# Fitting a minibinder to a DUF1643 protein

The site on this DUF1643 domain-containing protein from Micrococcales posed a mixed chemical problem. A strand edge offered backbone hydrogen bonds, while the surrounding surface interspersed nonpolar patches with histidines and charged groups. A binder had to cover those patches while compensating any polar atoms it shielded from water. Every structure and outcome described here was computed, with nothing measured in the laboratory.

Target sequence: MQIETAPMARSVGNADGPALCAVLLNPSFSGPHSVSHGNLRVAAEALGFCRVSIVNLVGLQTRNSRDLAELATTPDAWQAARPGIEDTIRKSDHLLFGWGDSRLRGIANTWKREQITWTVARAIEHGHQHVLMMDEKARHPSRWRQYVGPQRGLYTGSSIEHRFVQALRLHRTDSMLGRRQPDGGSIASMTLDTVDDITRFARVRTSA

Starting binder sequence: GVKITSEKYFYPDGKSSVTITKIEKDGSIIVIYDFNFPDEVASENYRQFQEMVDRQLLESGDDPEEKRRALRARR

Modelled complex:
Amino acid sequence: MQIETAPMARSVGNADGPALCAVLLNPSFSGPHSVSHGNLRVAAEALGFCRVSIVNLVGLQTRNSRDLAELATTPDAWQAARPGIEDTIRKSDHLLFGWGDSRLRGIANTWKREQITWTVARAIEHGHQHVLMMDEKARHPSRWRQYVGPQRGLYTGSSIEHRFVQALRLHRTDSMLGRRQPDGGSIASMTLDTVDDITRFARVRTSA
Amino acid sequence: GVKITSEKYFYPDGKSSVTITKIEKDGSIIVIYDFNFPDEVASENYRQFQEMVDRQLLESGDDPEEKRRALRARR
Repeated sequence: MQIETAPMARSVGNADGPALCAVLLNPSFSGPHSVSHGNLRVAAEALGFCRVSIVNLVGLQTRNSRDLAELATTPDAWQAARPGIEDTIRKSDHLLFGWGDSRLRGIANTWKREQITWTVARAIEHGHQHVLMMDEKARHPSRWRQYVGPQRGLYTGSSIEHRFVQALRLHRTDSMLGRRQPDGGSIASMTLDTVDDITRFARVRTSA
Repeated sequence: GVKITSEKYFYPDGKSSVTITKIEKDGSIIVIYDFNFPDEVASENYRQFQEMVDRQLLESGDDPEEKRRALRARR
């Protein structure tokens, strides 16, 4: 058991390896034991990251988006999360957006869209020219296993990590401020050749 | 104030990770996972990923000659 209150030296013991920042919607009740964090860990390992940091557009913990929409009705809760989001974006080598593709009911959706716009602007400011998303949308990692499941027939890799890597796409960060709404659901982006990418990653990942 | 907790996990294949949870003054939560991989495997996976990122930048950037050449090589 490591000490629980010491200041964290980011590179001590882990080397200065690559870091991923994942931006989700709001905290899960299960925290580190949630399906979403598990899926992010699997994907980060498959892509060779030494660190994944998870931040949220808003700090309000809820069971579902309906409850979030009822609680996140003022900009204060969204703005309060901004220092943590920006600091983590600044300290990471790559970003992943996974805040979900559904609208929130009512005024909370206005604040969600503004927070997404702010987050994308900070990503650009801190040099992130591309971001990862699952396929064409900022799909929430809790839904990734269902999305890449064999029953859909779209992703046929032999393992869940191969299917995650097959489904993850790089998108230009500045296109998220482009001709459409900035809420992440209507992103025009470049698509990787997933067959070639899967083959290349599969050749490297021979264990685990 | 800010609360920080950490926990180390060991896996059967010799991997380990440290989970750090930061709870900010406003209640927001940041979770950090630091992984201990065999360095050769992780380095090669990331090198290939970074190469893919660089290729995507060329295909979508302001260098039309590199973009055209990359597209023809794939077809």

The 75-residue binder paired its third strand with the target's Cys50 to Ile54 segment and laid its first helix across the adjoining surface. Each round mutated the parent sequence, meaning the best binder up to that point, and was judged against it.

## The helices and neighbouring loops

Round 1 introduced p.Phe49Tyr in the first helix, where the phenylalanine nestled among target Leu47, Phe49, His94 and Leu132. The modelled interface deteriorated, and the mutation was dropped. Tyrosine kept those neighbours and hydrogen-bonded to target His94, but the binder shifted and its Val53 lost touch with that histidine. The new bond may not have repaid the cost of placing a hydroxyl in largely nonpolar surroundings.

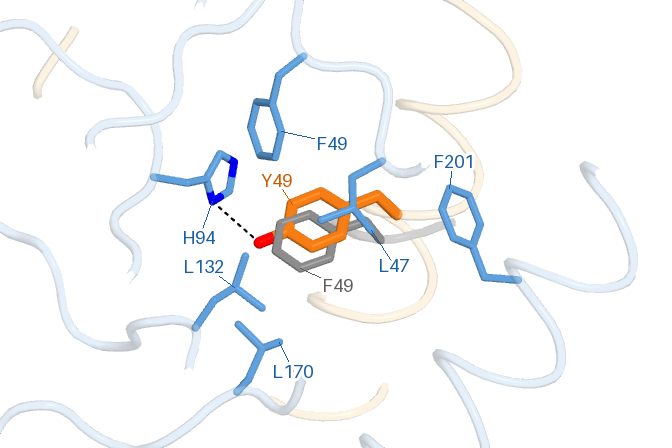
The p.Phe49Tyr mutation, with the old side chain in gray, the new one in orange, and target residues including Leu47, Phe49, His94 and Leu132 in blue. Only one of the repeated predictions is pictured each time, with dashes for its possible hydrogen bonds; the text follows the consensus of the predictions, so the two can differ.

Round 2 combined the loop mutations p.Phe37Leu and p.Asp62Glu. The phenylalanine had rested against target Glu45, while the aspartate had no lasting partner. The pair came out ahead in the prediction and entered the parent sequence. In a shifted pose, leucine still met target Glu45, and glutamate formed a hydrogen bond with target His130 and a salt bridge with target Arg172. Its extra methylene plausibly supplied the reach, although neither mutation was tested alone.

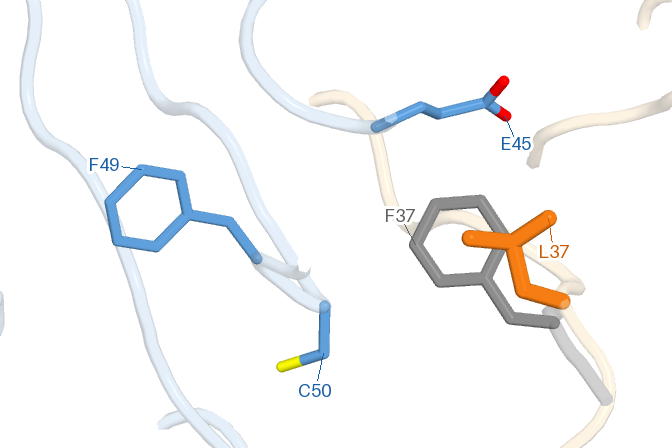
The p.Phe37Leu mutation beside target Glu45, Phe49 and Cys50.

In round 3, p.Ala42Gln replaced a first-helix alanine that only grazed target Gly48. Predicted binding was essentially unchanged, so the parent sequence stood. Glutamine hydrogen-bonded to the backbone of target Gly48 and touched target Cys50, but binder Arg74 and Arg75 lost hydrogen bonds elsewhere, perhaps cancelling the gain.

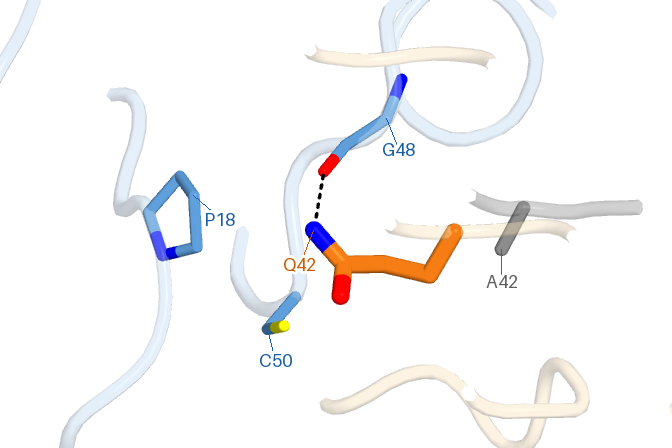
The p.Ala42Gln mutation with target Pro18, Gly48 and Cys50.

Round 4 made p.Ala70Gly in the second helix, at an alanine without persistent target contacts. This was predicted to weaken binding and was set aside. Glycine found no partner either, and binder Arg74 lost hydrogen bonds to target Ile89, His126 and His128. Glycine's flexibility may have loosened the helix that positioned this arginine.

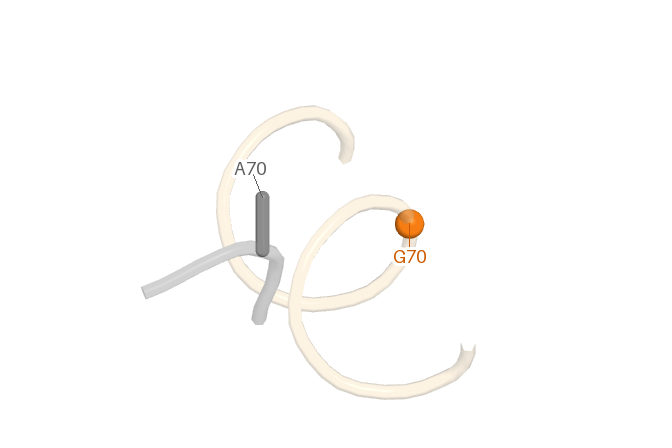
The p.Ala70Gly site, with the old binder laid onto the new pose and no target residue near enough to draw.

## The third strand and first helix

Round 5 paired p.Asp34Gln with p.Phe35Ala in the third strand. The aspartate had formed a salt bridge with target Arg51, and the phenylalanine had contacted target Arg41, Ala44, Glu45 and Cys50 through Val52. The variant came out behind in the prediction and was discarded. Glutamine merely brushed the target, while alanine kept only the backbone bond to target Cys50 and contact with target Glu45. The binder also shifted. Losing the ring's broad coverage was a plausible cause, though this round could not separate it from losing the salt bridge.

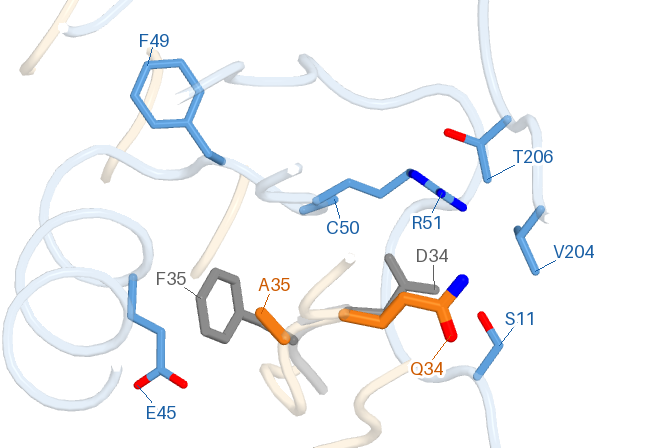
The p.Phe35Ala and p.Asp34Gln mutations near target Glu45, Phe49, Cys50 and Arg51.

Round 6 tried p.Phe49Leu, replacing the ring that sat among target Leu47, Phe49, His94 and Leu132. The prediction stayed about level, and phenylalanine was retained. As the binder resettled, leucine met target Pro18, Leu47 and Phe49. Together with the tyrosine result, this suggested that nonpolar bulk mattered more here than aromaticity.

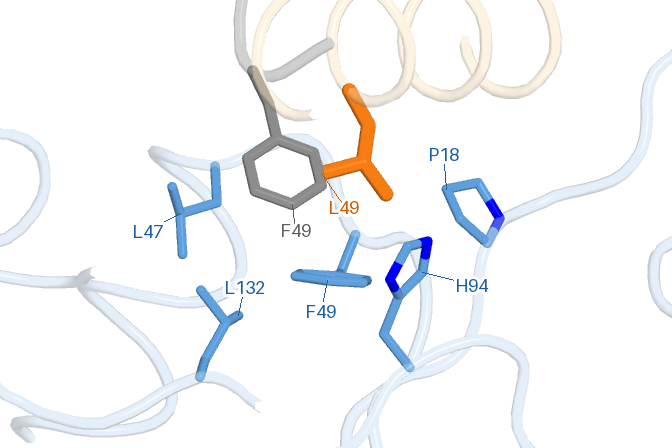
The p.Phe49Leu mutation among target Pro18, Leu47, Phe49, His94 and Leu132.

Round 7 brought together p.Ile29Leu in the third strand and p.Asn45Leu in the first helix. The isoleucine had touched target Pro27, while the asparagine had hydrogen-bonded to the backbone of target Glu45 and leaned on target Ala46. The modelled interface deteriorated sharply, and neither mutation was kept. The binder could not be placed reliably, leaving its new contacts unknown. Leucine's side chain could not have replaced asparagine's hydrogen bond, which offered one possible explanation.

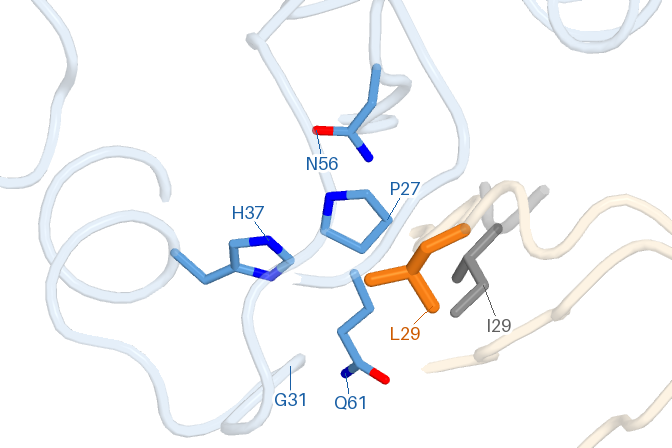
The p.Ile29Leu mutation with target Pro27, Gly31, His37, Asn56 and Gln61.

In round 8, p.Phe35Ile replaced the ring lying between target Arg41 and Val52, and p.Asn45Glu replaced the amide bonded to the backbone of target Glu45. This pair fell far behind in the prediction and was also dropped. Again no trustworthy binding arrangement emerged. Isoleucine may have filled the ring's space poorly, or glutamate may have been repelled by target Glu45. Rounds 7 and 8 both removed binder Asn45, implicating that position without isolating it.

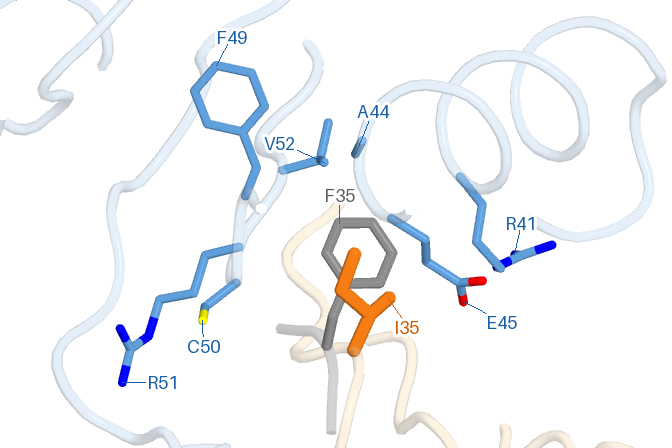
The p.Phe35Ile mutation with target residues including Arg41, Ala44, Glu45 and Val52.

## The second helix

Round 9 introduced p.Lys67Tyr, where lysine had lain against target His130. The modelled interface improved, and the mutation joined the parent sequence. Tyrosine preserved that contact and hydrogen-bonded to target His94, while binder Tyr46 regained packing against the same histidine and binder Arg74 changed backbone partners. A rigid ring with a polar tip probably suited the span between the target histidines.

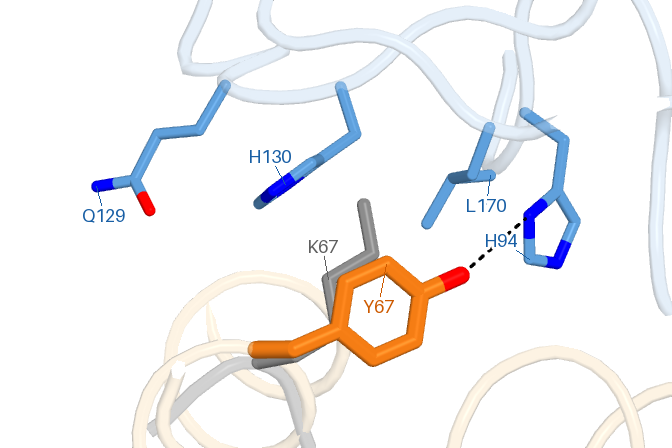
The p.Lys67Tyr mutation beside target His94, Gln129, His130 and Leu170.

Round 10 tested p.Arg74Gly. The arginine had hydrogen-bonded to the backbones of target Asp93 and Gly127 and rested against target His128. The mutation was predicted to weaken binding, so arginine stayed. Glycine only skimmed the target from Glu125 to Gly127, and the salt bridge between binder Glu59 and target Arg169 disappeared. The long side chain had apparently helped tether this end of the binder.

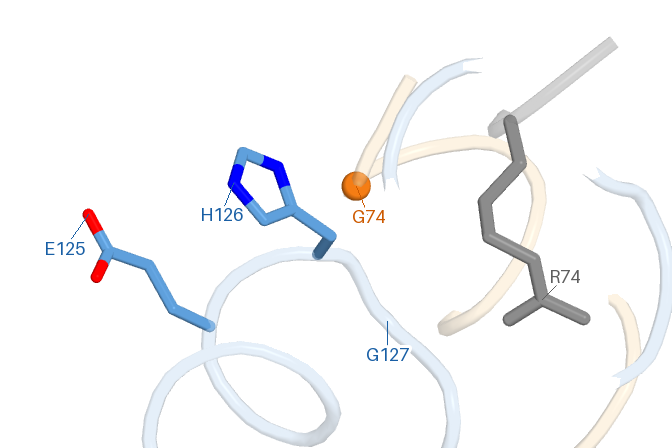
The p.Arg74Gly site near target Glu125, His126 and Gly127, with the old binder laid onto the new pose.

## Across the sheet and out to the tail

Round 11 made p.Val31Tyr in the third strand, where valine touched target His37 and paired with the backbone of target Ile54. The change was predicted to strengthen binding and was carried forward. Tyrosine kept those interactions and extended to target Gly31 and Pro32. Meanwhile, binder Ile20 met target Pro32, and binder Tyr11 hydrogen-bonded to target Glu45. The larger side chain likely covered loop surface beyond valine's reach.

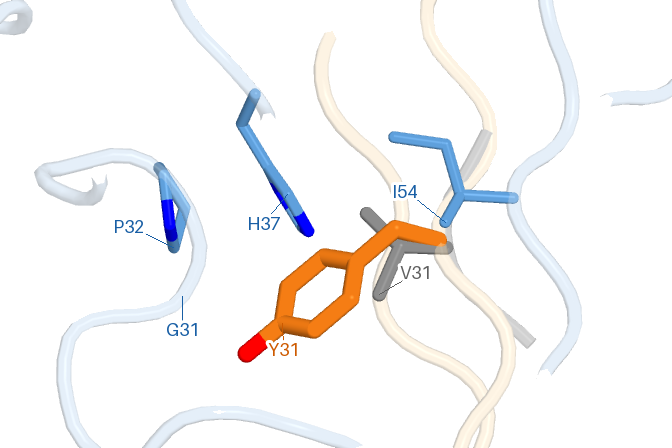
The p.Val31Tyr mutation with target Gly31, Pro32, His37 and Ile54.

Round 12 combined p.Phe10Leu in the first strand with p.Ile30Phe in the third. The original phenylalanine had contacted target Gln2, and the isoleucine target Val55 and Gly84. The modelled interface held roughly steady, and the parent sequence remained. Leucine made a backbone hydrogen bond with target Gln2, while the new phenylalanine touched only target Val55. Both positions seemed tolerant, though opposing effects could have cancelled.

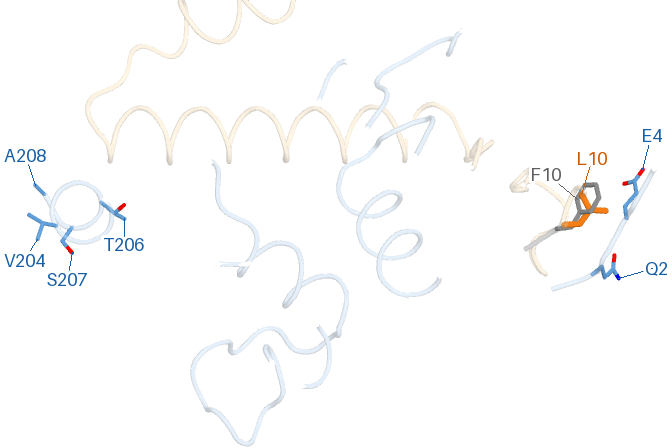
The p.Phe10Leu mutation near target residues including Gln2, Glu4 and Val204.

In round 13, p.Asp34Val removed the aspartate paired with target Arg51. The prediction scarcely moved, and valine was not adopted. It lay against the same arginine, suggesting that nonpolar contact could stand in for the salt bridge. This also pointed toward the missing ring as the likelier problem in round 5.

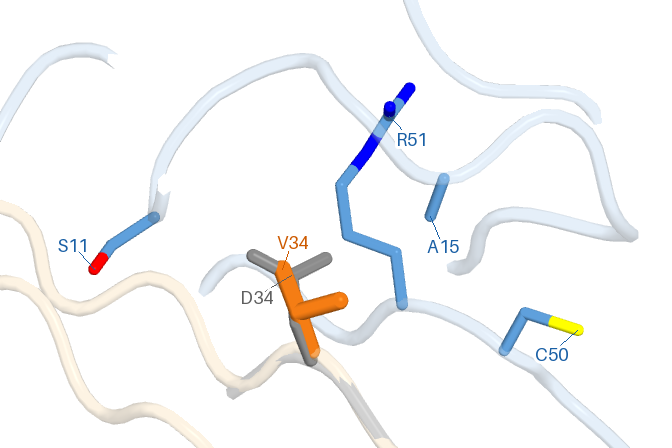
The p.Asp34Val mutation with target Ser11, Ala15, Cys50 and Arg51.

Round 14 applied p.Phe35Tyr to the ring between the target helix bearing Arg41 and the target strand bearing Val52. The variant came out about even in the prediction and was not retained. Tyrosine preserved the backbone bond and all the packing except that with target Arg51. The site evidently had room for a hydroxyl but gained little from it.

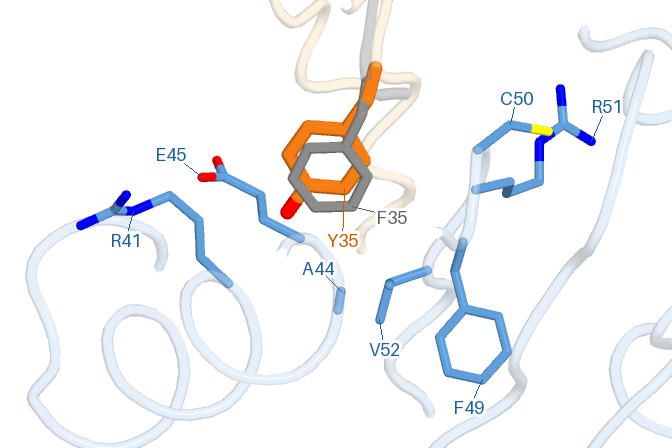
The p.Phe35Tyr mutation among target residues including Arg41, Ala44, Glu45, Cys50 and Val52.

Round 15 joined p.Phe10Ser, at the contact with target Gln2, to p.Tyr33Arg in the third strand. The tyrosine had hydrogen-bonded to target His37 and pressed against target Arg41, Val52 and Ile54. Predicted binding weakened greatly, and the pair was rejected. Arginine retained backbone pairing with target Val52 and bonded to the backbone of target Pro32, but it lost most of the ring's contacts and put positive charge beside target Arg41. Serine made the same backbone bond as leucine had in round 12, so the arginine was the stronger suspect, though it was never tested alone.

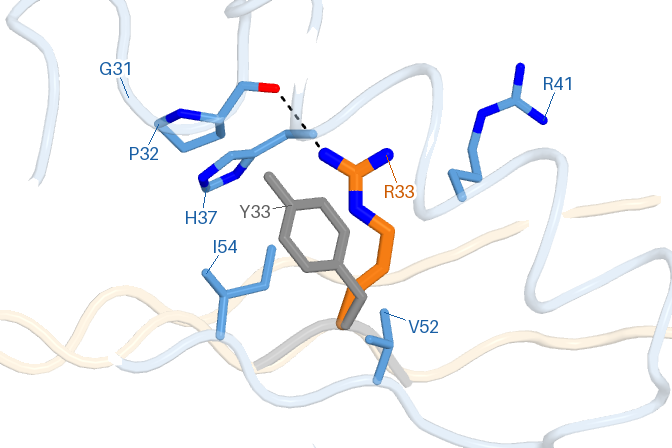
The p.Tyr33Arg mutation with target residues including Pro32, His37, Arg41 and Val52.

Round 16 coupled p.Tyr31Arg with p.Arg75His at the binder's tail. The tyrosine had covered target Gly31, Pro32 and His37, and the terminal arginine had formed a salt bridge with target Asp93. The modelled interface deteriorated, leaving the parent sequence in place. The new arginine no longer reached target Gly31, histidine found no stable partner, and binder Tyr11 let go of target Glu45. Reduced loop coverage, the lost salt bridge or both could have been responsible.

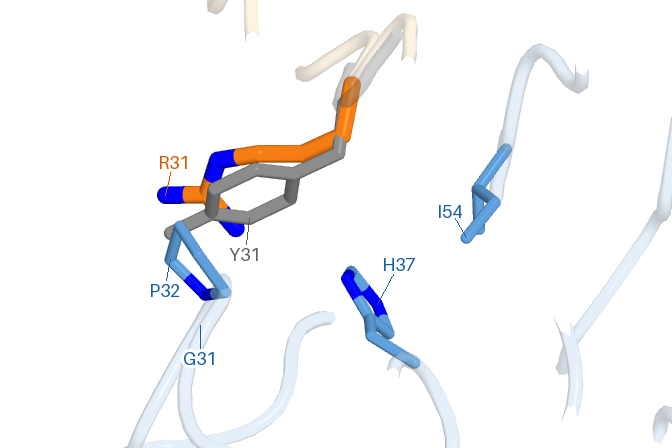
The p.Tyr31Arg mutation beside target Gly31, Pro32, His37 and Ile54.

Round 17 returned to the salt bridge with target Arg51 through p.Asp34Phe. Predicted binding was much the same, and aspartate stayed. Like valine, phenylalanine rested against the arginine, reinforcing the inference that this position did not require a charge.

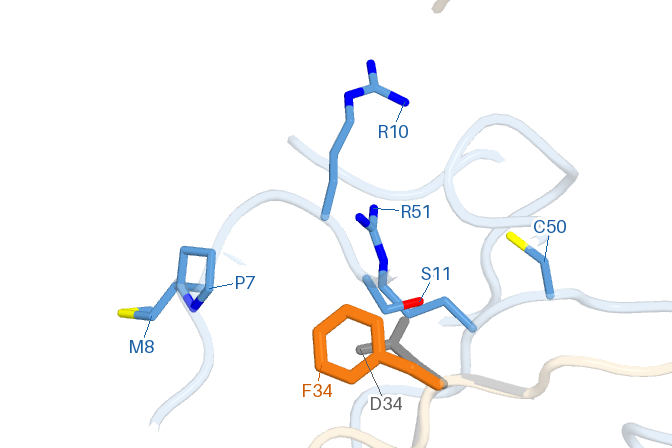
The p.Asp34Phe mutation near target residues including Met8, Ser11, Cys50 and Arg51.

Round 18 combined p.Glu7His in the first strand with p.Ile29Met in the third. The glutamate had made only glancing contact with target Glu4, while the isoleucine lay against target Pro27 and Gln61. The prediction showed no clear difference, and neither mutation was adopted. Histidine met target Pro7, and methionine kept isoleucine's partners. This apparent tolerance cast further suspicion on p.Asn45Leu in round 7, although methionine and leucine need not behave alike.

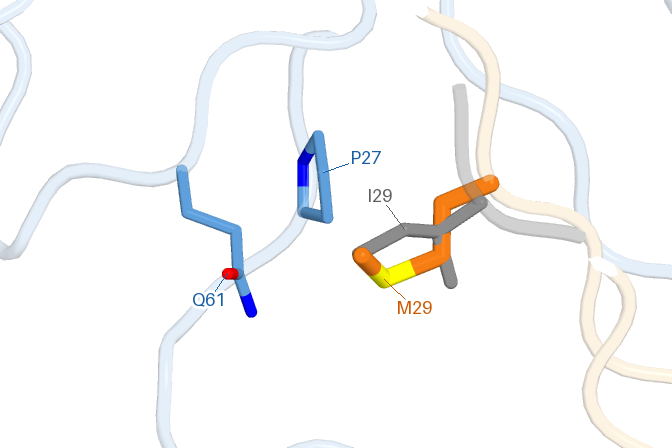
The p.Ile29Met mutation with target Pro27 and Gln61.

## The whole interface

The best design was the parent sequence established in round 11, carrying p.Val31Tyr, p.Phe37Leu, p.Asp62Glu and p.Lys67Tyr. It came out far ahead of the starting binder in the prediction, with a confidently modelled interface.

Final binder sequence: GVKITSEKYFYPDGKSSVTITKIEKDGSIIYIYDFNLPDEVASENYRQFQEMVDRQLLESGEDPEEYRRALRARR

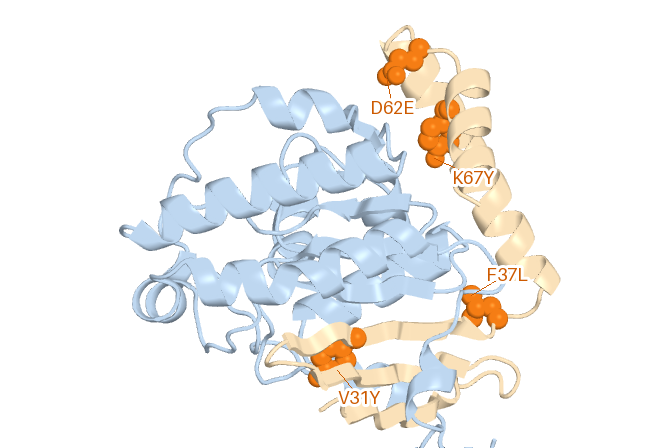
The final complex, with the target in pale blue, the binder in pale orange and the side chains that differ from the start as orange spheres.

The predictions favored a binder whose positions 31, 33 and 35 paired with the backbones of target Ile54, Val52 and Cys50 while presenting aromatic side chains: tyrosine at 31 and 33, and phenylalanine or tyrosine at 35. In the binder's first helix, they favored nonpolar phenylalanine or leucine at 49 and, on evidence from paired mutations only, asparagine at 45. Farther along, they favored binder Tyr67 between target His94 and His130, and binder Arg74 against the target backbone. Binder Glu62, reaching target Arg172, was favored together with binder Leu37. Binder position 34 was permissive, accepting aspartate, valine or phenylalanine.

The predictions disfavored tyrosine at binder position 49 and glycine at 70 or 74 in the second helix. Less directly, the paired mutations argued against replacing binder Asn45 with leucine or glutamate, stripping the third strand of its rings, or placing a positive charge beside target Arg41.